# Tuning a Helical Minibinder Against a NIL Domain

The target is a NIL domain-containing protein from Holdemania massiliensis. The site is a surface of β-strands and neighbouring loops, mixing hydrophobic, polar and charged side chains.

Target sequence: MAKMSLCRRGASLPQTRIWIQHQLLQIDDRLRKAEEFSSENAWLVVYAHEFTPATILLETLTVSLRYDGDLLIVQALSASSQNVQLTIRFACDVGNVQALRQALETQGFTFYREEQETH

Starting binder, 67 residues long: MTKFERRKNRVLRRTHNAYASGGFPSEEDTDEALALLALIVVAVKIGKGMEKELEVLFDKLEKILDQ

The predicted pose of the binder on its target:
């Protein structure tokens, strides 16, 4: 499962949401919103590829934003088919997570987590 | 709206609300919940033929949400 978490203090959730949606079209123009939910303090969207005849091979990208005070947290992950309880195998495109991470870093977003290997 | 679509809408709202309030009890729970939600969303769109998989996916996500 590929994932990233970034943050930027003082960033706007609505502006960042619009920017991310634009960037994802540049990164992978086959992505389509499969589902979206938003509120004042959070945004959650599931992207999937527009589809091939091999319906048992799914590629998903989930992007989420939330506020923690004035800190805007951006997380992205691709779903993994390595969960052994599922009978469906899913392919995950780790490149989309990495490309979005790199794009956000150009906008002043930095690594977010509670634990770091190096400080 | 189908039974699975209604159930998907409920877990979507619950997952969003839990995420918006600071995430889940652990990073692992957050990651798993978001991954399960993504798989549920796509499986509901596929529809026919996914019923067994959807029951498993819903049961797993709802267990995380119910804790």
């Amino acid at each position: 499962m590929a994932k990233m978490s970034l943050c930027r203090r003082g960033a706007s959730l609505p502006q960042t949401r619009i920017w991310i949606q634009h960037q994802l079209l540049q990164i992978d123009d086959r992505l389509r919103k499969a589902e979206e939910f938003s509120s004042e303090n959070a945004w959650l969207v599931v992207y999937a590829h527009e589809f091939t005849p091999a319906t048992i091979l799914l590629e998903t990208l989930t992007v989420s934003l939330r506020y923690d005070g004035d800190l805007l947290i951006v997380q992205a992950l691709s779903a993994s088919s390595q969960n052994v309880q599922l009978t469906i195998r899913f392919a995950c495109d780790v490149g989309n997570v990495q490309a979005l991470r790199q794009a956000l870093e150009t906008q002043g977003f930095t690594f977010y987590r509670e634990e770091q290997e190096t400080h | 709206m189908t039974k699975f679509e209604r159930r998907k809408n409920r877990v979507l709202r619950r997952t969003h609300n839990a995420y918006a309030s600071g995430g889940f009890p652990s990073e692992e729970d957050t990651d798993e919940a978001l991954a399960l939600l993504a798989l549920i969303v796509v499986a509901v769109k596929i529809g026919k033929g996914m019923e067994k998989e959807l029951e498993v996916l819903f049961d797993k996500l709802e267990k995380i949400l119910d804790q």

Every structure and binding effect described here is a computed prediction, with nothing measured.

Each mutant is built from and compared with the template, the best design so far. Substitutions always belong to the binder: those at positions 3 to 20 lie in its first helix, 27 to 45 in its second, and 53 in its third.

## Lys8 to Glu, Lys45 to Glu

Q: Lys8 forms a salt bridge with target Glu35, and Lys45 hydrogen-bonds to the backbone of target Ala34. Does reversing both charges loosen the predicted hold?

A: Yes, greatly, and no reliable pose emerges. Glu8 would probably repel target Glu35, and Glu45 cannot donate lysine's hydrogen bond. The template stays.

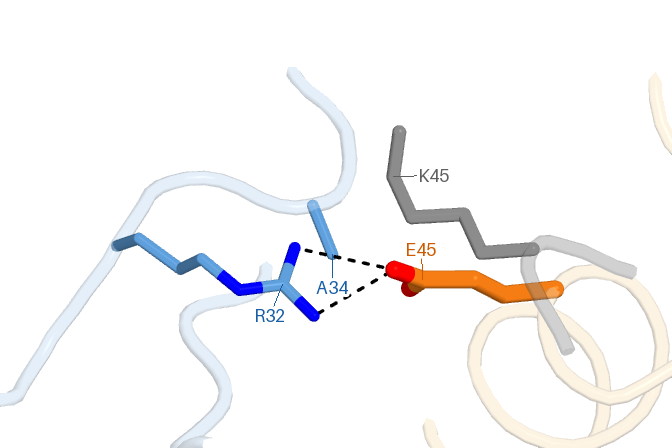
Lys45 to Glu near target Arg32 and Ala34, with the old side chain gray, the new one orange and target residues blue. Here and below, any dashes link polar atoms that lie close in one sampled model; some don't hold up in repeat predictions, and the text doesn't count them.

## Ala38 to Val, Leu39 to Phe

Q: Ala38 rests against target Val46 and Thr60, and Leu39 against target Ala79 and Phe90. Is this bulkier mutant predicted to bind worse?

A: Yes, far worse, with no dependable placement. Either larger side chain may keep the helix from lying close to the strands.

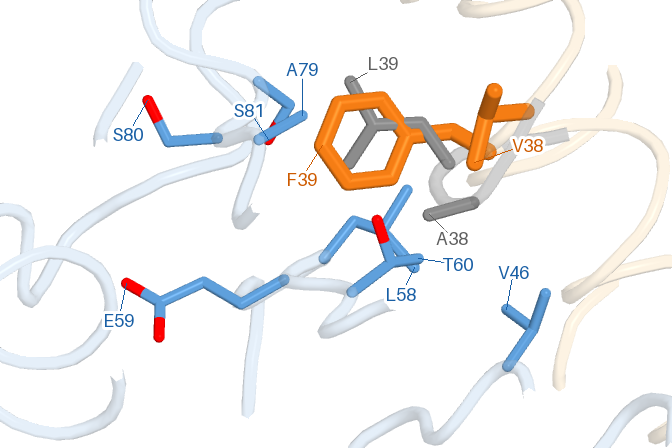
Ala38 to Val and Leu39 to Phe near target Val46, Thr60 and Ala79.

## Leu12 to Ile, Leu39 to Gln, Val41 to Ile

Q: Leu12 touches target Glu35 and Phe37, Leu39 target Ala79 and Phe90, and Val41 target Ala34, Glu35 and Val46. Would these substitutions be a step backward?

A: No, the prediction stands about still, and so does the template. Both isoleucines keep the old partners, and Gln39 still reaches target Phe90, suggesting that position 39 tolerates some polarity.

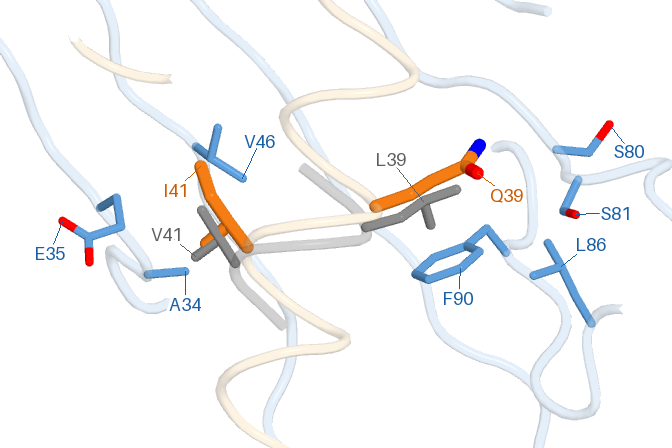
Leu39 to Gln and Val41 to Ile near target Glu35, Val46 and Phe90.

## His16 to Arg, Glu53 to Pro

Q: His16 nestles among target Phe37, Ser38, Ser39 and Ala42, hydrogen-bonding to that serine at 39. Glu53 hydrogen-bonds to target Thr87 and touches target Ile88. Does replacing both weaken the modelled grip?

A: Yes, severely, leaving no credible pose. Arginine may fit the ring's niche poorly, and proline tends to break helices. Either could be responsible.

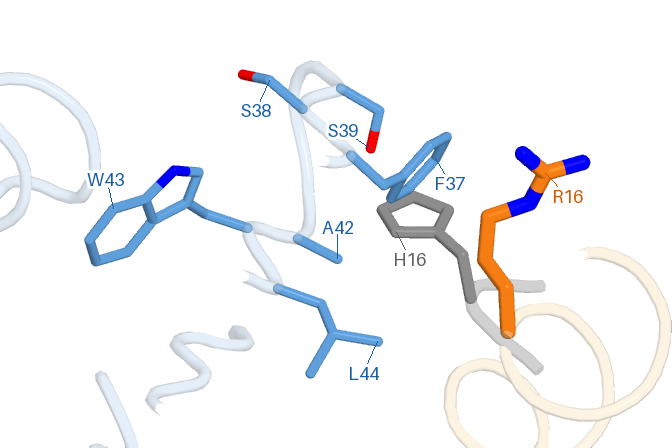
His16 to Arg beside target Phe37, Ser39 and Ala42.

## Thr30 to Gln, Val41 to Ile

Q: Thr30 has no lasting contact, while Val41 meets target Ala34, Glu35 and Val46. Is this mutant expected to bind worse?

A: No, better, and it becomes the template. Gln30 hydrogen-bonds to target Gln75, and Ile41 keeps valine's partners. Glutamine's longer reach plausibly helps, though neither substitution is tested alone.

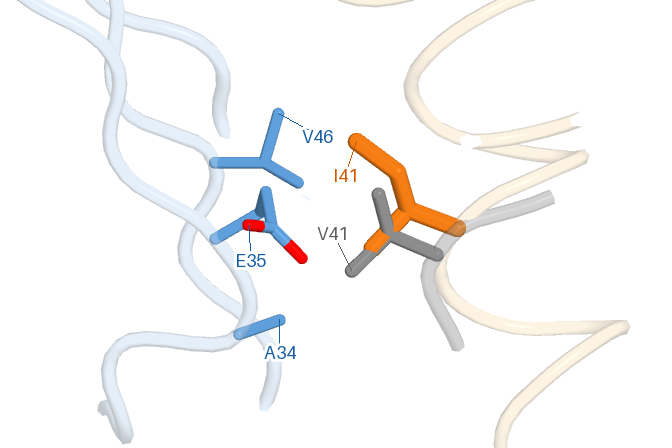
Val41 to Ile beside target Ala34, Glu35 and Val46.

## Tyr19 to Met, Ala35 to Asp, Glu53 to Leu

Q: Tyr19 hydrogen-bonds to target Ser64 and Gln75 and leans on target Leu65 and Arg66. Ala35 grazes target Leu77 and Ala79, and Glu53 now lacks a steady partner. Would this trio set the binder back?

A: No, predicted binding is about level, so the template stays. Met19 only brushes the target, but Asp35 hydrogen-bonds to the backbone of target Ser80, and Leu53 meets target Leu86. Gains may offset losses.

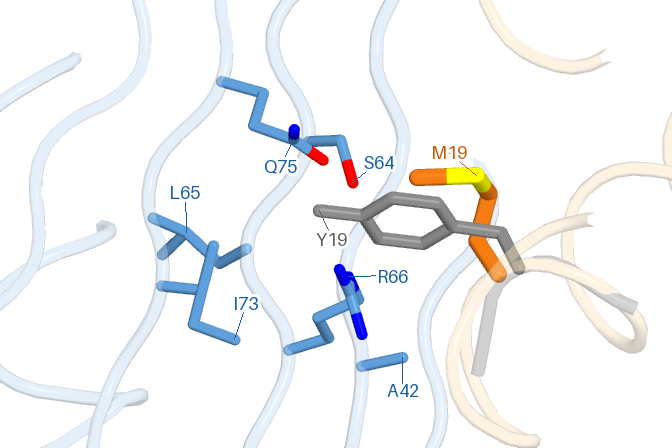
Tyr19 to Met near target Ser64, Arg66 and Gln75.

## His16 to Gln, Glu53 to Gln

Q: His16 retains its niche, now including target Trp43, while Glu53 is unengaged. Do two glutamines reduce the predicted hold?

A: Yes, sharply. The binder shifts: Gln16 has no steady contact, Gln53 touches target Val84, and Gln30 loses its hydrogen bond. The ring at 16 may help fix the binder's position.

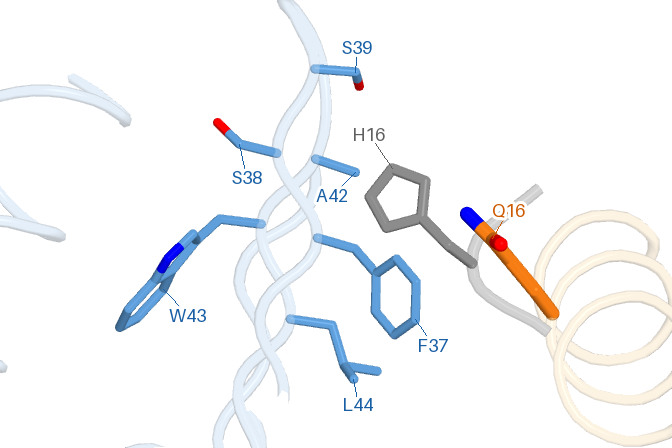
His16 to Gln near target Phe37, Ser39 and Trp43.

## Ala20 to Leu, Leu39 to Asp

Q: Ala20 skims target Ser39, Ala42 and Arg66. Leu39 covers target Ala79, Ser80, Ser81 and Phe90. Is this mutant a poorer binder in the model?

A: Yes, much poorer, although Leu20 meets target Ala42 and Asp39 forms a salt bridge with target Arg89. His16 loses packing against target Ser38 and Ser39. Leu20 may crowd it, or burying aspartate may cost more than the bridge repays.

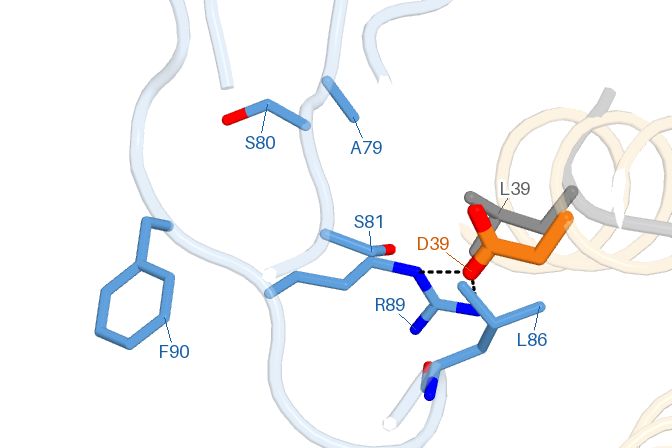
Leu39 to Asp near target Leu86, Arg89 and Phe90.

## Gln30 to Glu, Lys45 to Arg

Q: Gln30 hydrogen-bonds to target Gln75, and Lys45 lies against target Ala34 and Phe51. Would these substitutions be a step backward?

A: Yes, predicted binding worsens. Glu30 loses the hydrogen bond and sits near target Glu114, where repulsion is likely. Arg45 keeps target Ala34 but loses target Phe51, which may also matter.

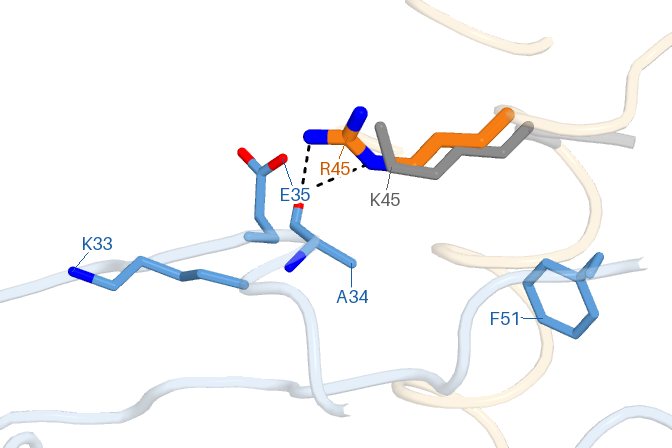
Lys45 to Arg near target Ala34 and Phe51.

## Tyr19 to Met, Glu53 to Leu

Q: Tyr19 bonds to target Ser64 and Gln75, and Glu53 has no steady partner. With Ala35 left alone, does this pair loosen the computed hold?

A: No, it is essentially unaffected, and the template stays. Again Met19 makes only glancing contact while Leu53 reaches target Leu86. Asp35 apparently added little to the earlier trio.

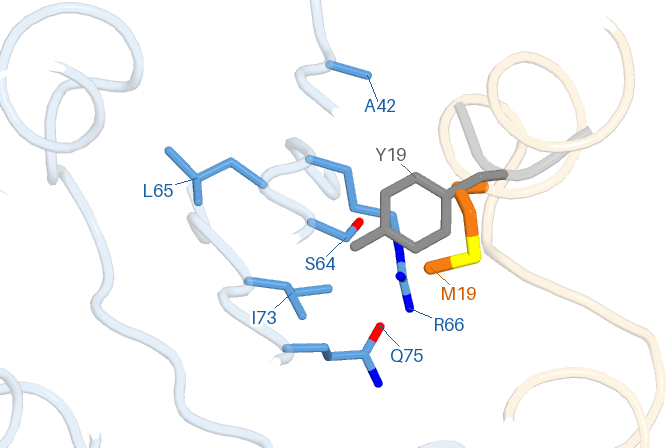
Tyr19 to Met beside target Ser64, Arg66 and Gln75.

## Leu37 to Gln, Glu53 to Ser

Q: Leu37 only grazes target Leu44, and Glu53 touches nothing consistently. Is this mutant predicted to bind worse?

A: Yes, far worse, with no trustworthy pose. Such sparse contacts do not explain it. Perhaps Leu37 supports the binder's fold, or serine weakens the third helix.

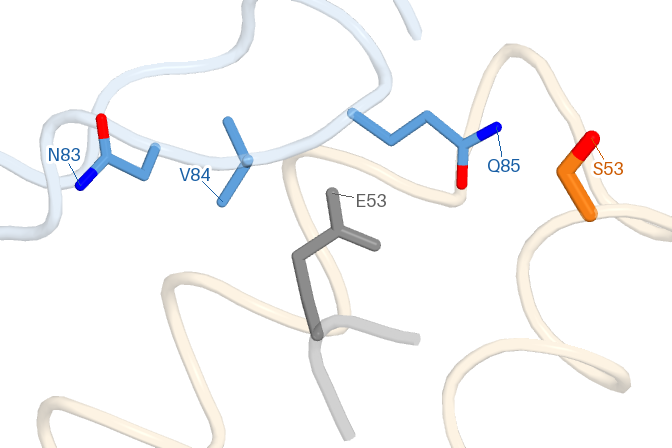
Glu53 to Ser, overlaid on the template's pose, near target Asn83, Val84 and Gln85.

## Asp31 to Glu, Ile41 to Gly

Q: Asp31 forms a salt bridge with target Lys3, and Ile41 covers target Ala34, Glu35 and Val46. Would this pair set the binder back?

A: Yes, a long way in the prediction, and no convincing pose remains. Glutamate preserves the charge, so suspicion falls on glycine, which removes hydrophobic bulk and destabilizes helices.

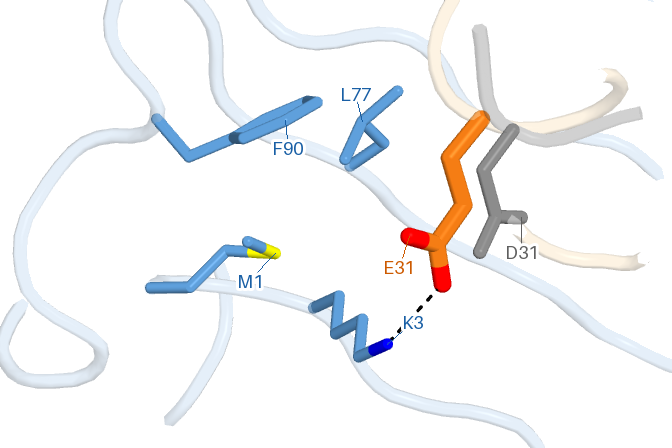
Asp31 to Glu near target Met1 and Lys3.

## Lys3 to Arg, Phe4 to Tyr, Asp31 to Glu

Q: The binder's Lys3 and Phe4 have no steady contacts, while Asp31 pairs with target Lys3. Do these substitutions weaken the modelled grip?

A: No, it becomes firmer, and this is the new template. Glu31 keeps the salt bridge and adds contact with target Met1, though binder Glu27 loses its bridge to target Lys3. Arg3 and Tyr4 remain unengaged, so the gain has no clear source. Glu31 is tolerated here, further implicating Gly41 in the previous mutant.

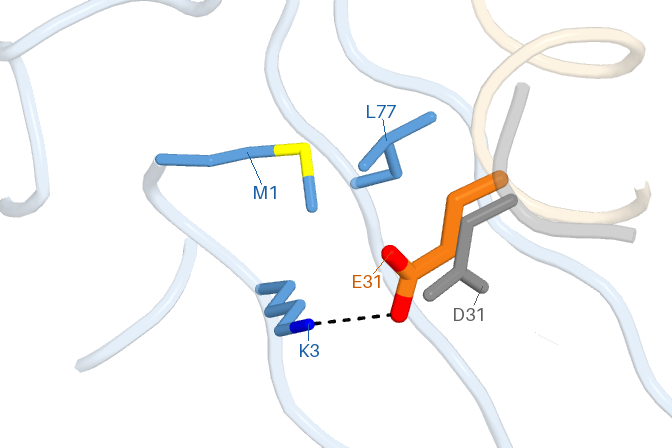
Asp31 to Glu beside target Met1, Lys3 and Leu77.

## Tyr4 to Phe, Tyr19 to Phe

Q: Tyr4 has no steady partner, while Tyr19 hydrogen-bonds to target Ser64 and Gln75. Without both hydroxyls, is the mutant expected to bind worse?

A: Yes, much worse. Phe4 stays unengaged, Phe19 touches target Ser64 and Arg66 without hydrogen bonds, and binder Leu12 and Arg13 lose target Phe37. Met19 was tolerated without a hydroxyl, so perhaps a rigid, unbonded ring adapts less well, or Leu53 compensated in those mutants.

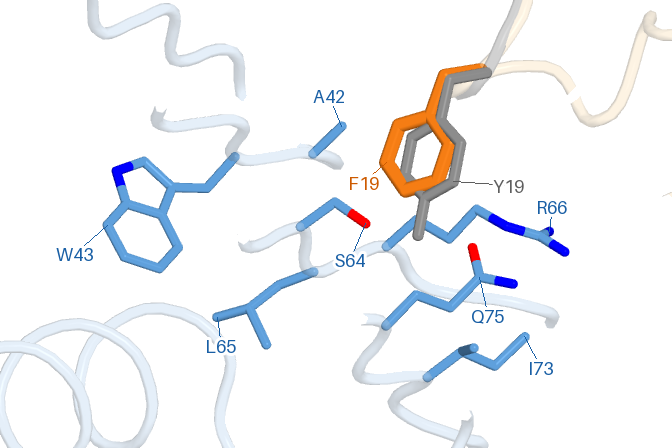
Tyr19 to Phe near target Ser64, Arg66 and Gln75.

## His16 to Phe, Glu31 to Asp

Q: His16 hydrogen-bonds to target Ser39 within its niche, and Glu31 contacts target Met1 and Lys3. Would this pair be a step backward?

A: No, the prediction hardly moves, and the template stays. Phe16 loses the hydrogen bond but fills the niche and reaches target Leu44, while Asp31 keeps the salt bridge. A flat ring seems to matter more at 16 than the bond.

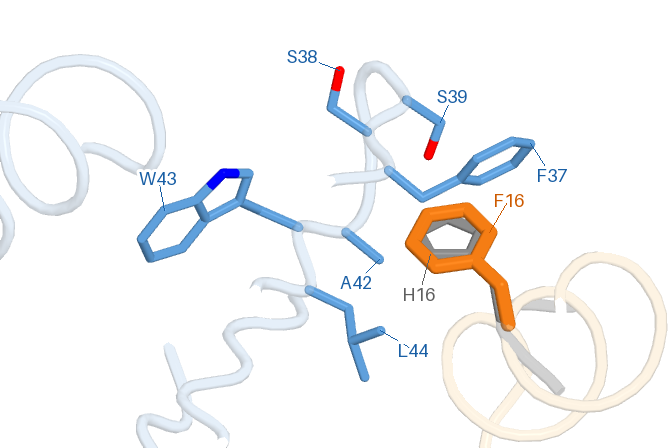
His16 to Phe among target Phe37, Ser39, Trp43 and Leu44.

## Glu27 to Ser, Ala38 to Asp

Q: Glu27 sits near the like-charged target Glu114, and Ala38 rests on target Val46 and Thr60. Does changing both reduce the predicted hold?

A: Yes, drastically, with no reliable pose. Ser27 should ease repulsion, so the likelier cause is Asp38 pressing a larger, charged group into a snug, largely nonpolar spot.

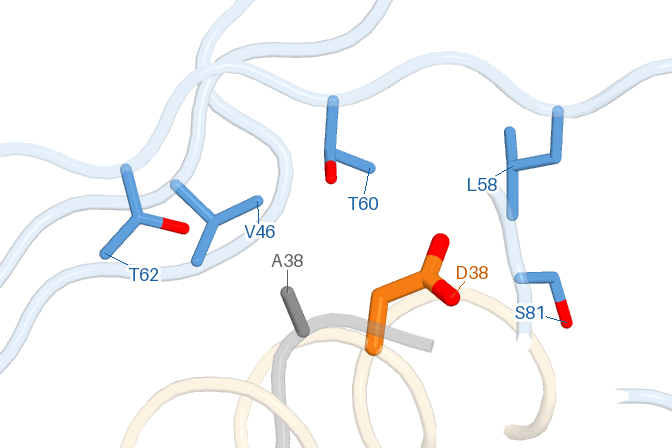
Ala38 to Asp near target Val46, Leu58 and Thr60.

## Arg13 to Glu, Tyr19 to Phe

Q: Arg13 lies against target Phe37, and Tyr19 bonds to target Ser64 and Gln75. Is this mutant a poorer binder in the model?

A: Yes, far poorer. Glu13 has no lasting contact, and Phe19 again lacks the hydrogen bonds. The repeat casts suspicion on Phe19, although it never appears alone.

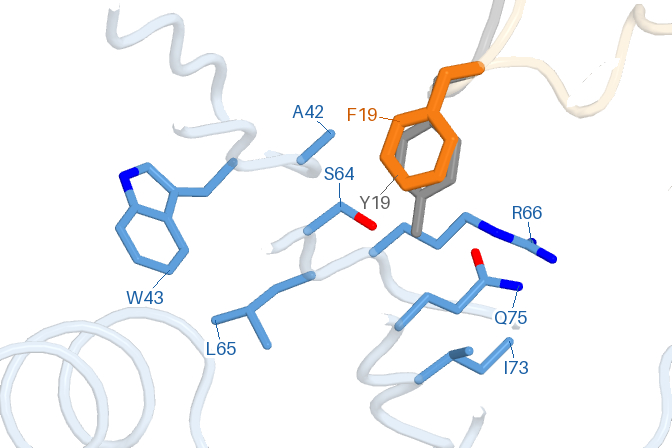
Tyr19 to Phe beside target Ser64, Arg66 and Gln75.

## Lys8 to Ile, Glu31 to Asn

Q: Lys8 pairs with target Glu35, and Glu31 with target Lys3. Would neutral replacements set the binder back?

A: Yes, predicted binding falls steeply, and no credible pose is found. Neither replacement can form a salt bridge, which probably leaves both ends of the interface poorly secured.

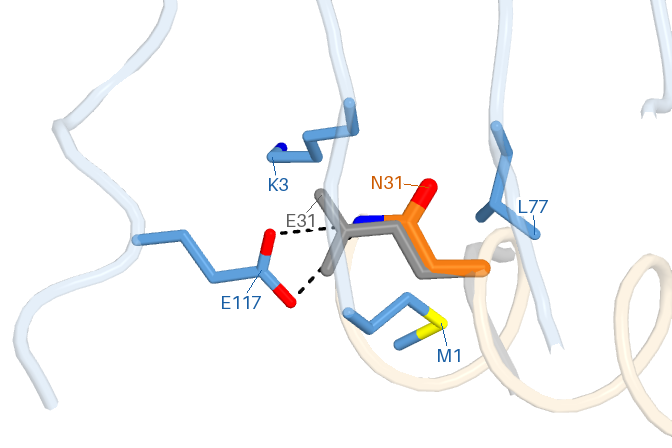
Glu31 to Asn near target Met1 and Lys3.

## Leu34 to Ile, Glu53 to Leu

Q: Leu34 only brushes target Leu44, Thr62, Ser64 and Leu77, while Glu53 now touches target Val84 and Leu86. Does this pair loosen the computed hold?

A: No, the hold grows firmer, and the mutant becomes the template. Ile34 settles on target Thr62 and Leu77, and Leu53 on target Leu58, Asn83 and Leu86. Binder Val42 and Ile46 also gain contacts. Closer hydrophobic packing is the likely reason, though neither substitution can claim it alone.

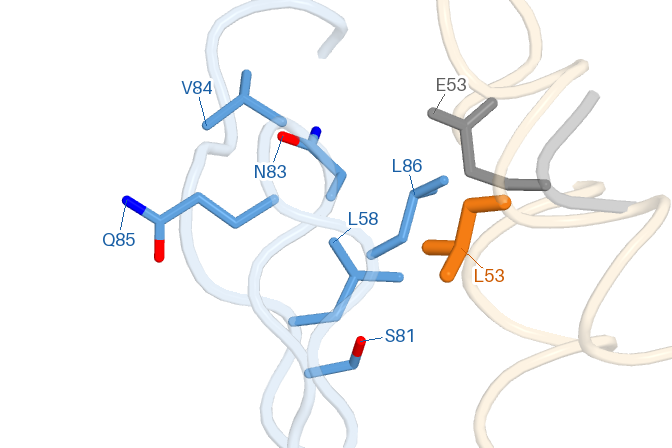
Glu53 to Leu among target Leu58, Asn83 and Leu86.

## What the target asks of a binder

That last template is the best design overall, with a confidently modelled interface and predicted binding far better than at the start. It carries Arg3, Tyr4, Gln30, Glu31, Ile34, Ile41 and Leu53.

Final sequence: MTRYERRKNRVLRRTHNAYASGGFPSEEDQEEAIALLALIIVAVKIGKGMEKLLEVLFDKLEKILDQ

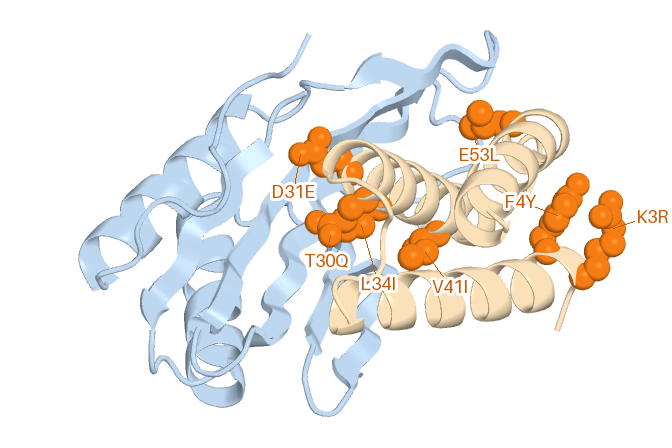
The final complex, with the target pale blue, the binder pale orange and side chains that differ from the start as orange spheres.

On the first helix, the predictions favor Lys8 opposite target Glu35, a histidine or phenylalanine ring at 16 beside target Phe37, and Tyr19 bonding to target Ser64 and Gln75. On the second, they favor neutral Gln30 for target Gln75 and an acid at 31 for target Lys3. Nonpolar packing follows: Ile34 on target Thr62 and Leu77, small Ala38 and larger Ile41 on target Val46, and the long chain of Lys45 against target Ala34 and Phe51. On the third, they favor Leu53 against target Leu58 and Leu86.

The predictions discourage acids at 8, 30, 38, 39 and 45, loss of the salt bridges at 8 and 31, extra bulk at 38, loss of the ring at 16, phenylalanine at 19, and glycine or proline within the helices. Because every mutant combines substitutions, each of these preferences remains an inference.